# Fitting a nanobody to a lipocalin-like domain

The site on this lipocalin-like domain-containing protein from Filimonas poses a mixed chemical problem. Aspartates and a glutamate lie among exposed hydrophobic side chains on strands and loops. A binder has to cover the greasy patches without stranding those acids, which need either water or a polar partner.

Target sequence: MSVKKRLFTWMGIAAMGSFAFYACSKEEETTNGLEVYSQSVLGRWNVVYQGQFNNTDTTRDTIVGTDADFMDFGKNDTVMSNTILFGEDTSPFTILNVQRFLIGADTVHNASLVSGMLNLYIRQPLTDSTYTQWWVDLKKAD

Starting nanobody (VHH): QVQLVESGGGLVQAEGSLRLSCLVSGDGFSVALLGWYRQAPGKQREFVARIYRESNIEYADSVRGRFTISKDNSKKTLYLQMGSLQPEDTAVYYCRLLLRRQYWGQGTQVTVSS

Predicted starting complex, target first:
Amino acid sequence: MSVKKRLFTWMGIAAMGSFAFYACSKEEETTNGLEVYSQSVLGRWNVVYQGQFNNTDTTRDTIVGTDADFMDFGKNDTVMSNTILFGEDTSPFTILNVQRFLIGADTVHNASLVSGMLNLYIRQPLTDSTYTQWWVDLKKAD
Amino acid sequence: QVQLVESGGGLVQAEGSLRLSCLVSGDGFSVALLGWYRQAPGKQREFVARIYRESNIEYADSVRGRFTISKDNSKKTLYLQMGSLQPEDTAVYYCRLLLRRQYWGQGTQVTVSS
């Protein structure tokens, strides 16, 4: 239930985006912070949960991850994936900022990266007020 | 490009059994979320069963204990074994694949006579 979830998880991108204080720390600190952030993303992540939903109906798919489900962000700027989000895939990736990645041709949103947990999603608009969202909750493997 | 083709539907008497098959062409069968849905005349499409990998299985309450979902990765085929069929199971049954986007088959008719 929502009590056990942290407020920031369901507050999503906006809360995390507001946390970044670019106005005060200018270009140099933003660049260094992004580099540190990018290093924390590297490596293998196991899928805890993944799923899909549409915000206009009650059909939801939430799936517990298996040992075969992962994303591995490599130092060679490629990510290997076994998820419903990307299938069995190897694609180039670029971390644009703490809120957005490019993986192949897809813009992927980072909802959170806290304490070895990484939440990613792709939202595809269907109309002005409706959308489909694919998401994955990842835990750092070590 | 993914295509799904259902087969195995037909007319069966109450308490009978049928086995539906869904052949999937294209990549990603083993890592997709696969499922069966059904739509009776005048009703909305409803969930029947789903399977992720080989072990994450869920059934609608109305079919639990009577239907079994399974798959064969080497044949890229999803199955639904339906037992103890009742007239209320009469519907068009659809195969669904979820991997990056949602794919549906064209459906196969199941008719259960009393």
């Amino acid at each position: 239930m929502s009590v056990k979830k942290r407020l920031f998880t369901w507050m999503g991108i906006a809360a995390m985006g507001s946390f970044a204080f670019y106005a005060c720390s200018k270009e140099e600190e933003t660049t260094n912070g992004l580099e540190v952030y990018s290093q924390s993303v590297l490596g293998r992540w196991n899928v805890v949960y993944q799923g899909q939903f549409n915000n206009t109906d009650t059909t939801r798919d939430t799936i517990v991850g298996t040992d075969a489900d992962f994303m591995d962000f490599g130092k060679n700027d490629t990510v290997m994936s076994n998820t419903i989000l990307f299938g069995e895939d190897t694609s180039p990736f670029t971390i644009l900022n703490v809120q957005r990645f490019l993986i192949g041709a897809d813009t992927v949103h980072n909802a959170s990266l806290v304490s070895g947990m990484l939440n990613l999603y792709i939202r595809q608009p269907l109309t002005d007020s409706t959308y489909t969202q694919w998401w994955v909750d990842l835990k750092k493997a070590d | 490009q993914v295509q799904l083709v259902e087969s195995g539907g037909g007319l069966v008497q109450a308490e009978g059994s049928l086995r539906l098959s869904c052949l999937v062409s294209g990549d990603g069968f083993s890592v997709a979320l696969l499922g069966w849905y059904r739509q009776a005349p005048g009703k909305q499409r409803e969930f029947v069963a789903r399977i992720y990998r080989e072990s994450n299985i869920e059934y609608a309450d109305s079919v639990r204990g009577r239907f079994t979902i399974s798959k064969d990765n080497s044949k890229k085929t999803l199955y639904l074994q339906m037992g103890s069929l009742q007239p209320e199971d009469t519907a068009v049954y659809y195969c669904r694949l979820l991997l990056r986007r949602q794919y549906w088959g064209q459906g196969t008719q199941v008719t259960v006579s009393s």

Nothing here is measured in a lab: every structure and every effect is a computer prediction. Numbering runs sequentially along each chain, without an antibody scheme.

Initially, the binder's Arg50 and Arg96 pair with target Asp61, Arg53 with target Asp69, and Arg100 with target Asp106. Binder residues Val31, Leu33, Tyr52, Leu98 and Leu99 supply the packing. Each design is built on and compared with the template, meaning the best design so far.

## Design 1: R100Y

Relative to the template, R100Y is predicted to be detrimental to binding. In CDR3, Arg100 forms a salt bridge with target Asp106, while its backbone hydrogen-bonds to target Ile84 and Trp134. Tyrosine has no reliable modelled position, but the missing charge is a plausible cost. The template stays.

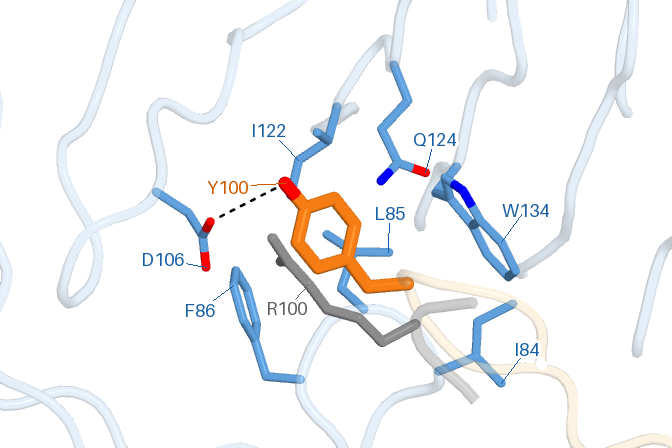
R100Y, with the old side chain gray, the new one orange, and target residues including Ile84, Asp106 and Trp134 blue. These views use one predicted model apiece and draw its polar contacts as dashes; the discussion ignores those that don't recur across predictions.

## Design 2: Y52M

The predicted affinity of the Y52M variant comes out far behind the template's. Tyr52 in CDR2 hydrogen-bonds to target Gln50 and Asp69 and rests against target Ile63 and Ile84. Methionine is hydrophobic but has neither ring nor hydroxyl, so it probably cannot serve both kinds of neighbour. Tyrosine is retained.

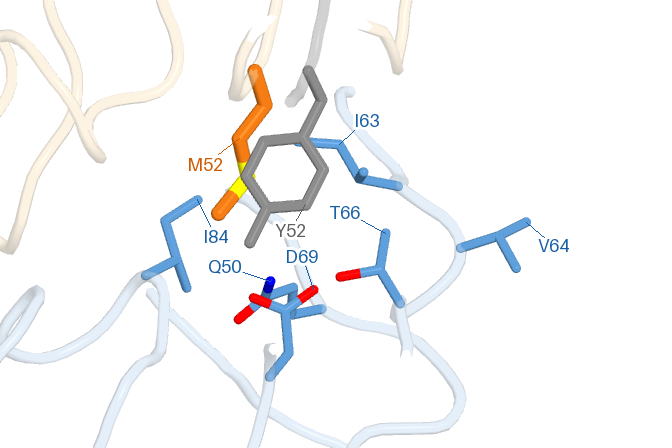
Y52M among target Gln50, Ile63, Asp69 and Ile84.

## Design 3: L33G and R100I

After L33G and R100I, modelled binding deteriorates sharply. Glycine removes the CDR1 side chain that lies against target Asp61 and Ile63, and isoleucine cannot pair with target Asp106. The loss cannot be divided between the changes, and both are dropped.

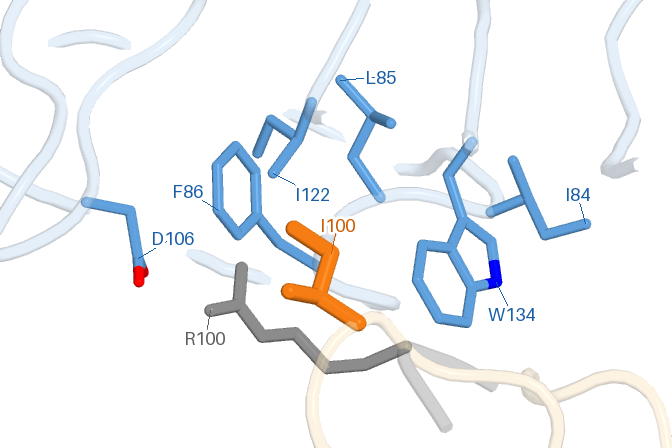
R100I near target Ile84, Asp106 and Trp134.

## Design 4: R53Q and L99I

With R53Q and L99I, the complex is expected to form much less readily. Glutamine lacks the charge that links Arg53 in CDR2 to target Asp69. Isoleucine reshapes the CDR3 side chain covering target Ile84 and Gly87. Either could be responsible, and neither is kept.

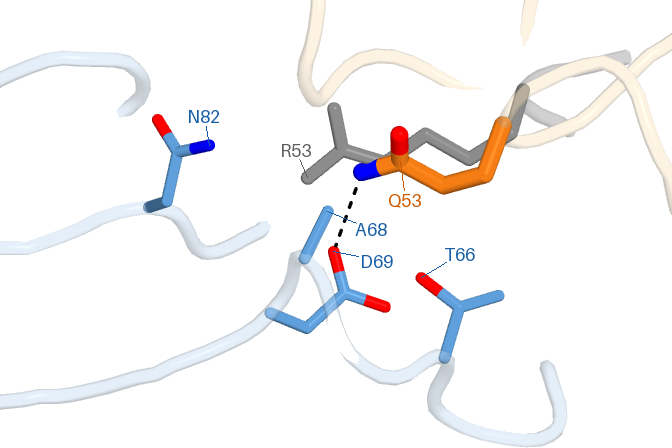
R53Q beside target Thr66, Asp69 and Asn82.

## Design 5: R100V

R100V is predicted to be highly detrimental to binding. Valine is short, neutral and branched next to the backbone, so it presumably lacks both the reach and the charge that arginine offers target Asp106. The template is unchanged.

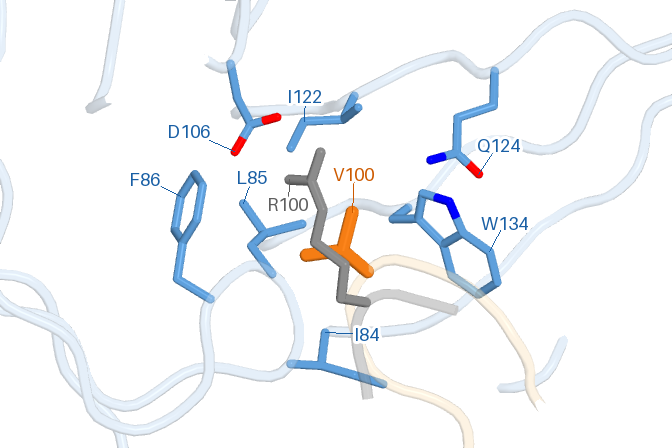
R100V near target Ile84, Phe86 and Asp106.

## Design 6: R96N

Set against the template, the R96N variant falls behind in computed affinity. Arg96 in CDR3 shares target Asp61 with the binder's Arg50. Short, neutral asparagine cannot make that salt bridge, which suggests that Arg50 does not make Arg96 redundant. Arginine stays.

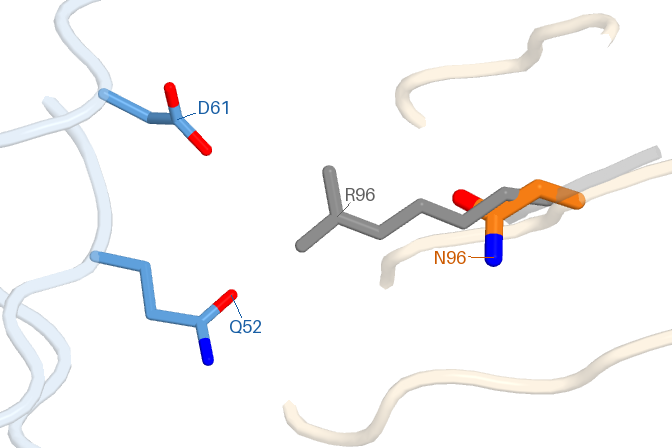
R96N beside target Gln52 and Asp61.

## Design 7: R100W

Predicted binding deteriorates after R100W, and the change is dropped. Tryptophan also forfeits the salt bridge to target Asp106. Both aromatics cost less than valine, perhaps because a larger side chain recovers some packing, though their placements are too uncertain to confirm this.

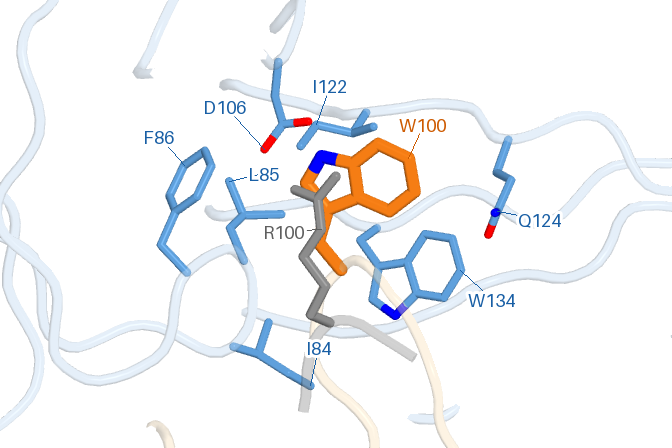
R100W near target Phe86, Asp106 and Trp134.

## Design 8: R96N and R100L

With R96N and R100L, the modelled complex forms far less readily. CDR3 gives up its charged partners for target Asp61 and Asp106. The setback exceeds that of R96N alone, suggesting that leucine adds a penalty of its own. Neither change is carried forward.

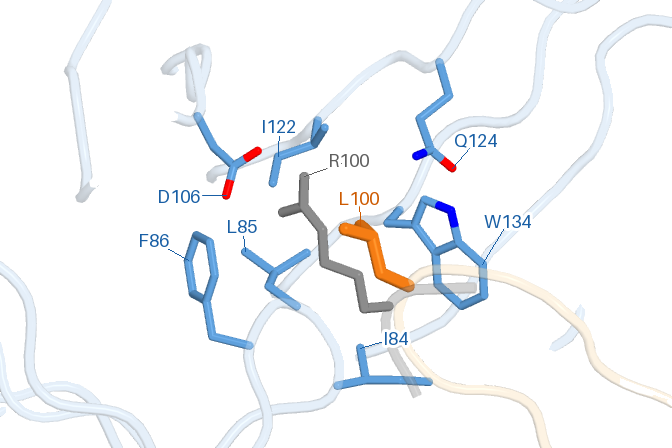
R100L near target Ile84, Asp106 and Trp134.

## Design 9: N56R and L99N

Together, N56R and L99N are predicted to be strongly detrimental to binding. Asn56 in CDR2 only grazes target Ile63 and Val64, whereas Leu99 sits against target Ile84 and Gly87. A new charge beside hydrophobic residues could hurt, as could the loss of leucine's packing. The template stands.

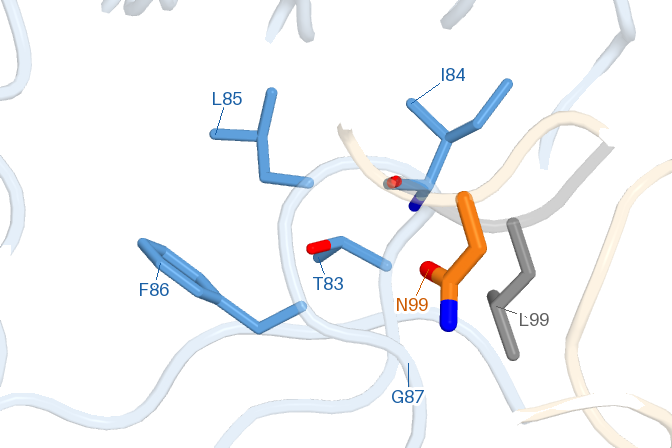
L99N beside target Ile84, Phe86 and Gly87.

## Design 10: N56Y

The predicted affinity of the N56Y variant comes out about even with the template's. Tyrosine turns a glancing contact with target Ile63 into packing. Binder Tyr52 also reaches target Thr66, and binder Arg53 hydrogen-bonds to target Asn82. These added contacts bring no clear benefit, so Asn56 stays.

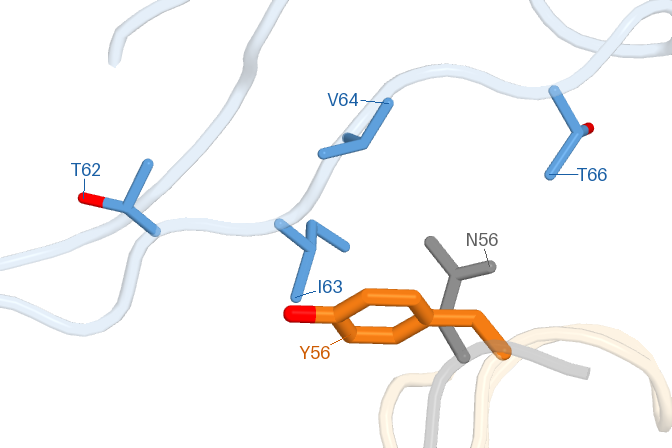
N56Y beside target Ile63, Val64 and Thr66.

## Design 11: Y52A

After Y52A, computed binding deteriorates severely. Alanine's methyl group cannot hydrogen-bond to target Gln50 or Asp69 and offers little to the nearby isoleucines. Together with Y52M, this suggests a need for tyrosine's ring, its hydroxyl or both. The change is discarded.

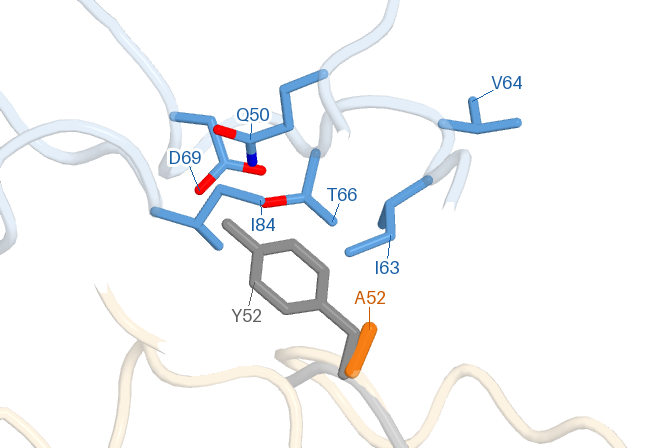
Y52A laid onto the earlier design's pose, among target Gln50, Ile63, Asp69 and Ile84.

## Design 12: V31I

With V31I, the complex is predicted to form more readily. In CDR1, valine touches target Gly87 and Glu88, while the larger isoleucine packs against Glu88 alone. Binder Arg53 gains a hydrogen bond to target Asn82, but that also appears with N56Y, so the contacts do not clearly explain the gain. This design becomes the template.

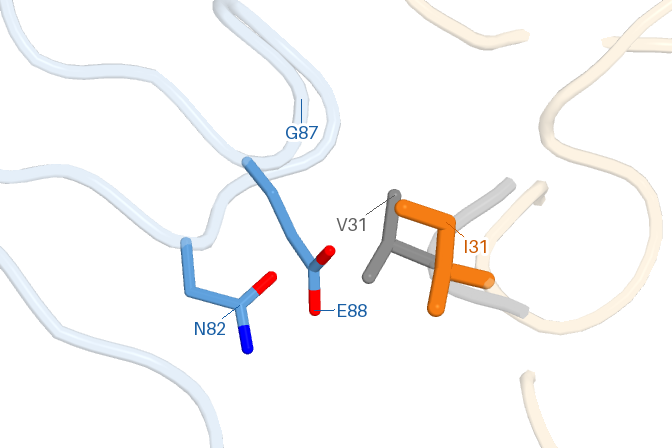
V31I near target Asn82, Gly87 and Glu88.

## Design 13: R100K

Relative to the new template, R100K is expected to be neutral for binding. Here Arg100 no longer pairs with target Asp106, instead lying against target Phe86 and hydrogen-bonding to its backbone. Lysine keeps that packing and the backbone bond to target Ile84. The hydrogen bond to Phe86 disappears, as does the one from binder Arg53 to target Asn82.

Unlike the uncharged replacements tried on the earlier template, lysine is tolerated, suggesting that a long, positive side chain is what matters. Arg100 remains in the template.

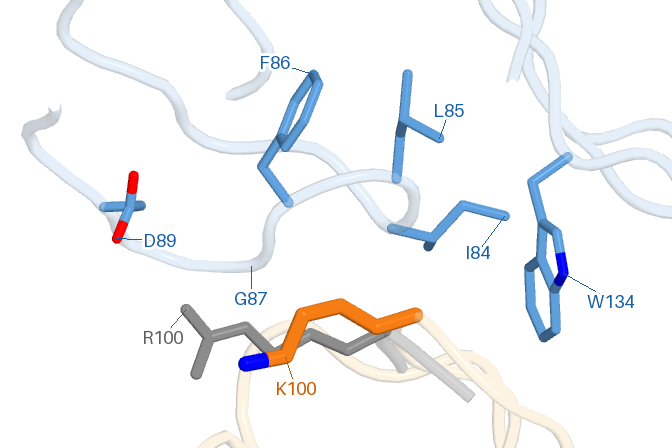
R100K near target Ile84, Phe86 and Asp89.

## Design 14: L99Y

The L99Y variant comes out ahead of the template in predicted affinity. Tyrosine gives up leucine's contact with target Ile84, stays against Gly87 and hydrogen-bonds to the backbone of Glu88. That polar anchor may explain the gain, which comes despite binder Arg53 losing its bond to target Asn82. Tyr99 joins Ile31 in the template.

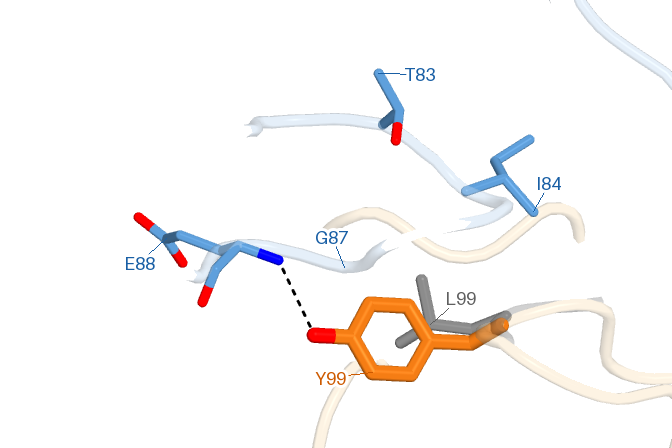
L99Y beside target Ile84, Gly87 and Glu88.

## Design 15: L98V and Y99N

Modelled binding deteriorates after L98V and Y99N. Val98 preserves leucine's contacts with target Gln52 and Trp134. Asn99 loses tyrosine's hold on target Gly87 and Glu88 and merely brushes Ile84 and Trp134. Binder Arg100 shifts from target Phe86 and Asp89 back to Asp106, and binder Arg53 regains target Asn82. The contacts point toward position 99, although neither change is tested alone. Both are dropped.

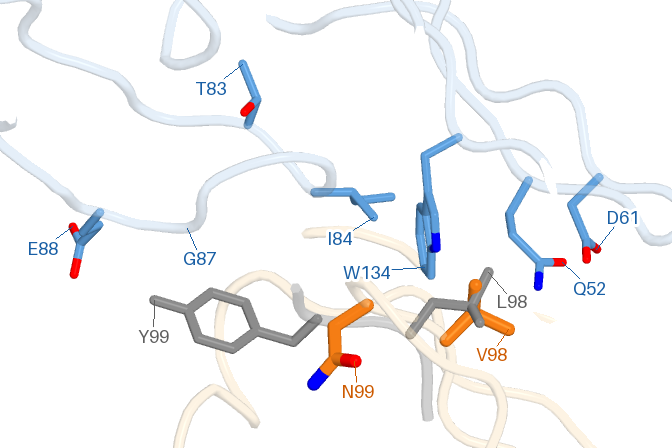
L98V and Y99N among target Gln52, Ile84, Gly87, Glu88 and Trp134.

## Design 16: R100K and Q102E

With R100K and Q102E, the complex is expected to form more readily. Lys100 keeps arginine's backbone bond to target Ile84, its packing against Phe86 and Gly87 and its salt bridge with Asp89, but loses the hydrogen bond to Phe86. Residue 102 in CDR3 only skims target Gln52 and Trp134, before and after. The contacts leave the gain unexplained, and because R100K alone was tested on a different template, neither change can take the credit. Both are kept.

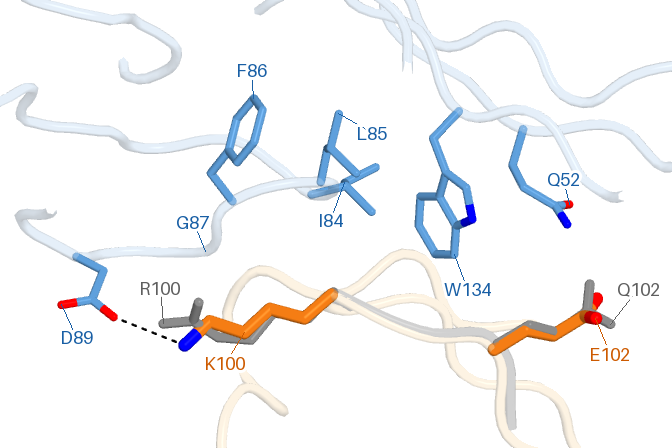
R100K and Q102E near target Gln52, Ile84, Phe86, Asp89 and Trp134.

## The resulting nanobody

The best design carries V31I, L99Y, R100K and Q102E. It is predicted to bind far better than the starting nanobody, with moderate confidence in the modelled interface.

Final sequence: QVQLVESGGGLVQAEGSLRLSCLVSGDGFSIALLGWYRQAPGKQREFVARIYRESNIEYADSVRGRFTISKDNSKKTLYLQMGSLQPEDTAVYYCRLLYKREYWGQGTQVTVSS

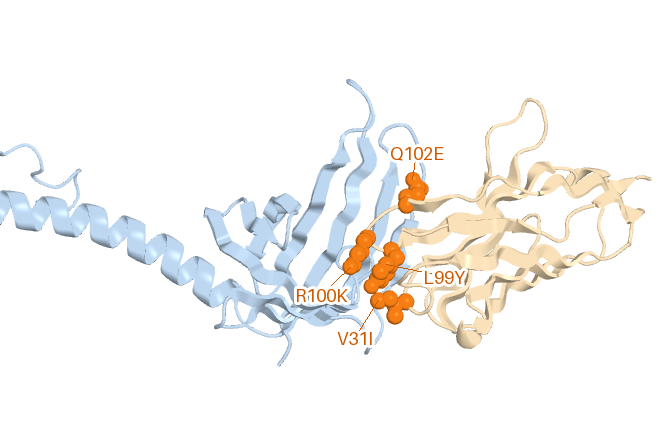
The whole final complex, with the target pale blue, the binder pale orange and the side chains that differ from the start as orange spheres.

## What this target wants from a binder

The predictions favor positive side chains facing the target's acids: binder Arg50 and Arg96 at Asp61, Arg53 at Asp69, and lysine or arginine at position 100, which ends up beside Asp89 with its backbone bonded to target Ile84.

They also favor tyrosine where packing and hydrogen bonding are both available. Binder Tyr52 serves target Gln50, Asp69 and the neighbouring isoleucines, while Tyr99 serves target Gly87 and Glu88. The binder's aliphatic Ile31, Leu33 and Leu98 complete the packing. Glu102 is supported only in combination with Lys100, and tyrosine at position 56 adds no clear advantage.

The predictions argue against uncharged replacements at binder positions 96 and 100, and against trading Tyr52 for a nonaromatic side chain. Gly33, Gln53, Arg56, Val98, Ile99 and Asn99 also warrant caution, though each appears only alongside another change.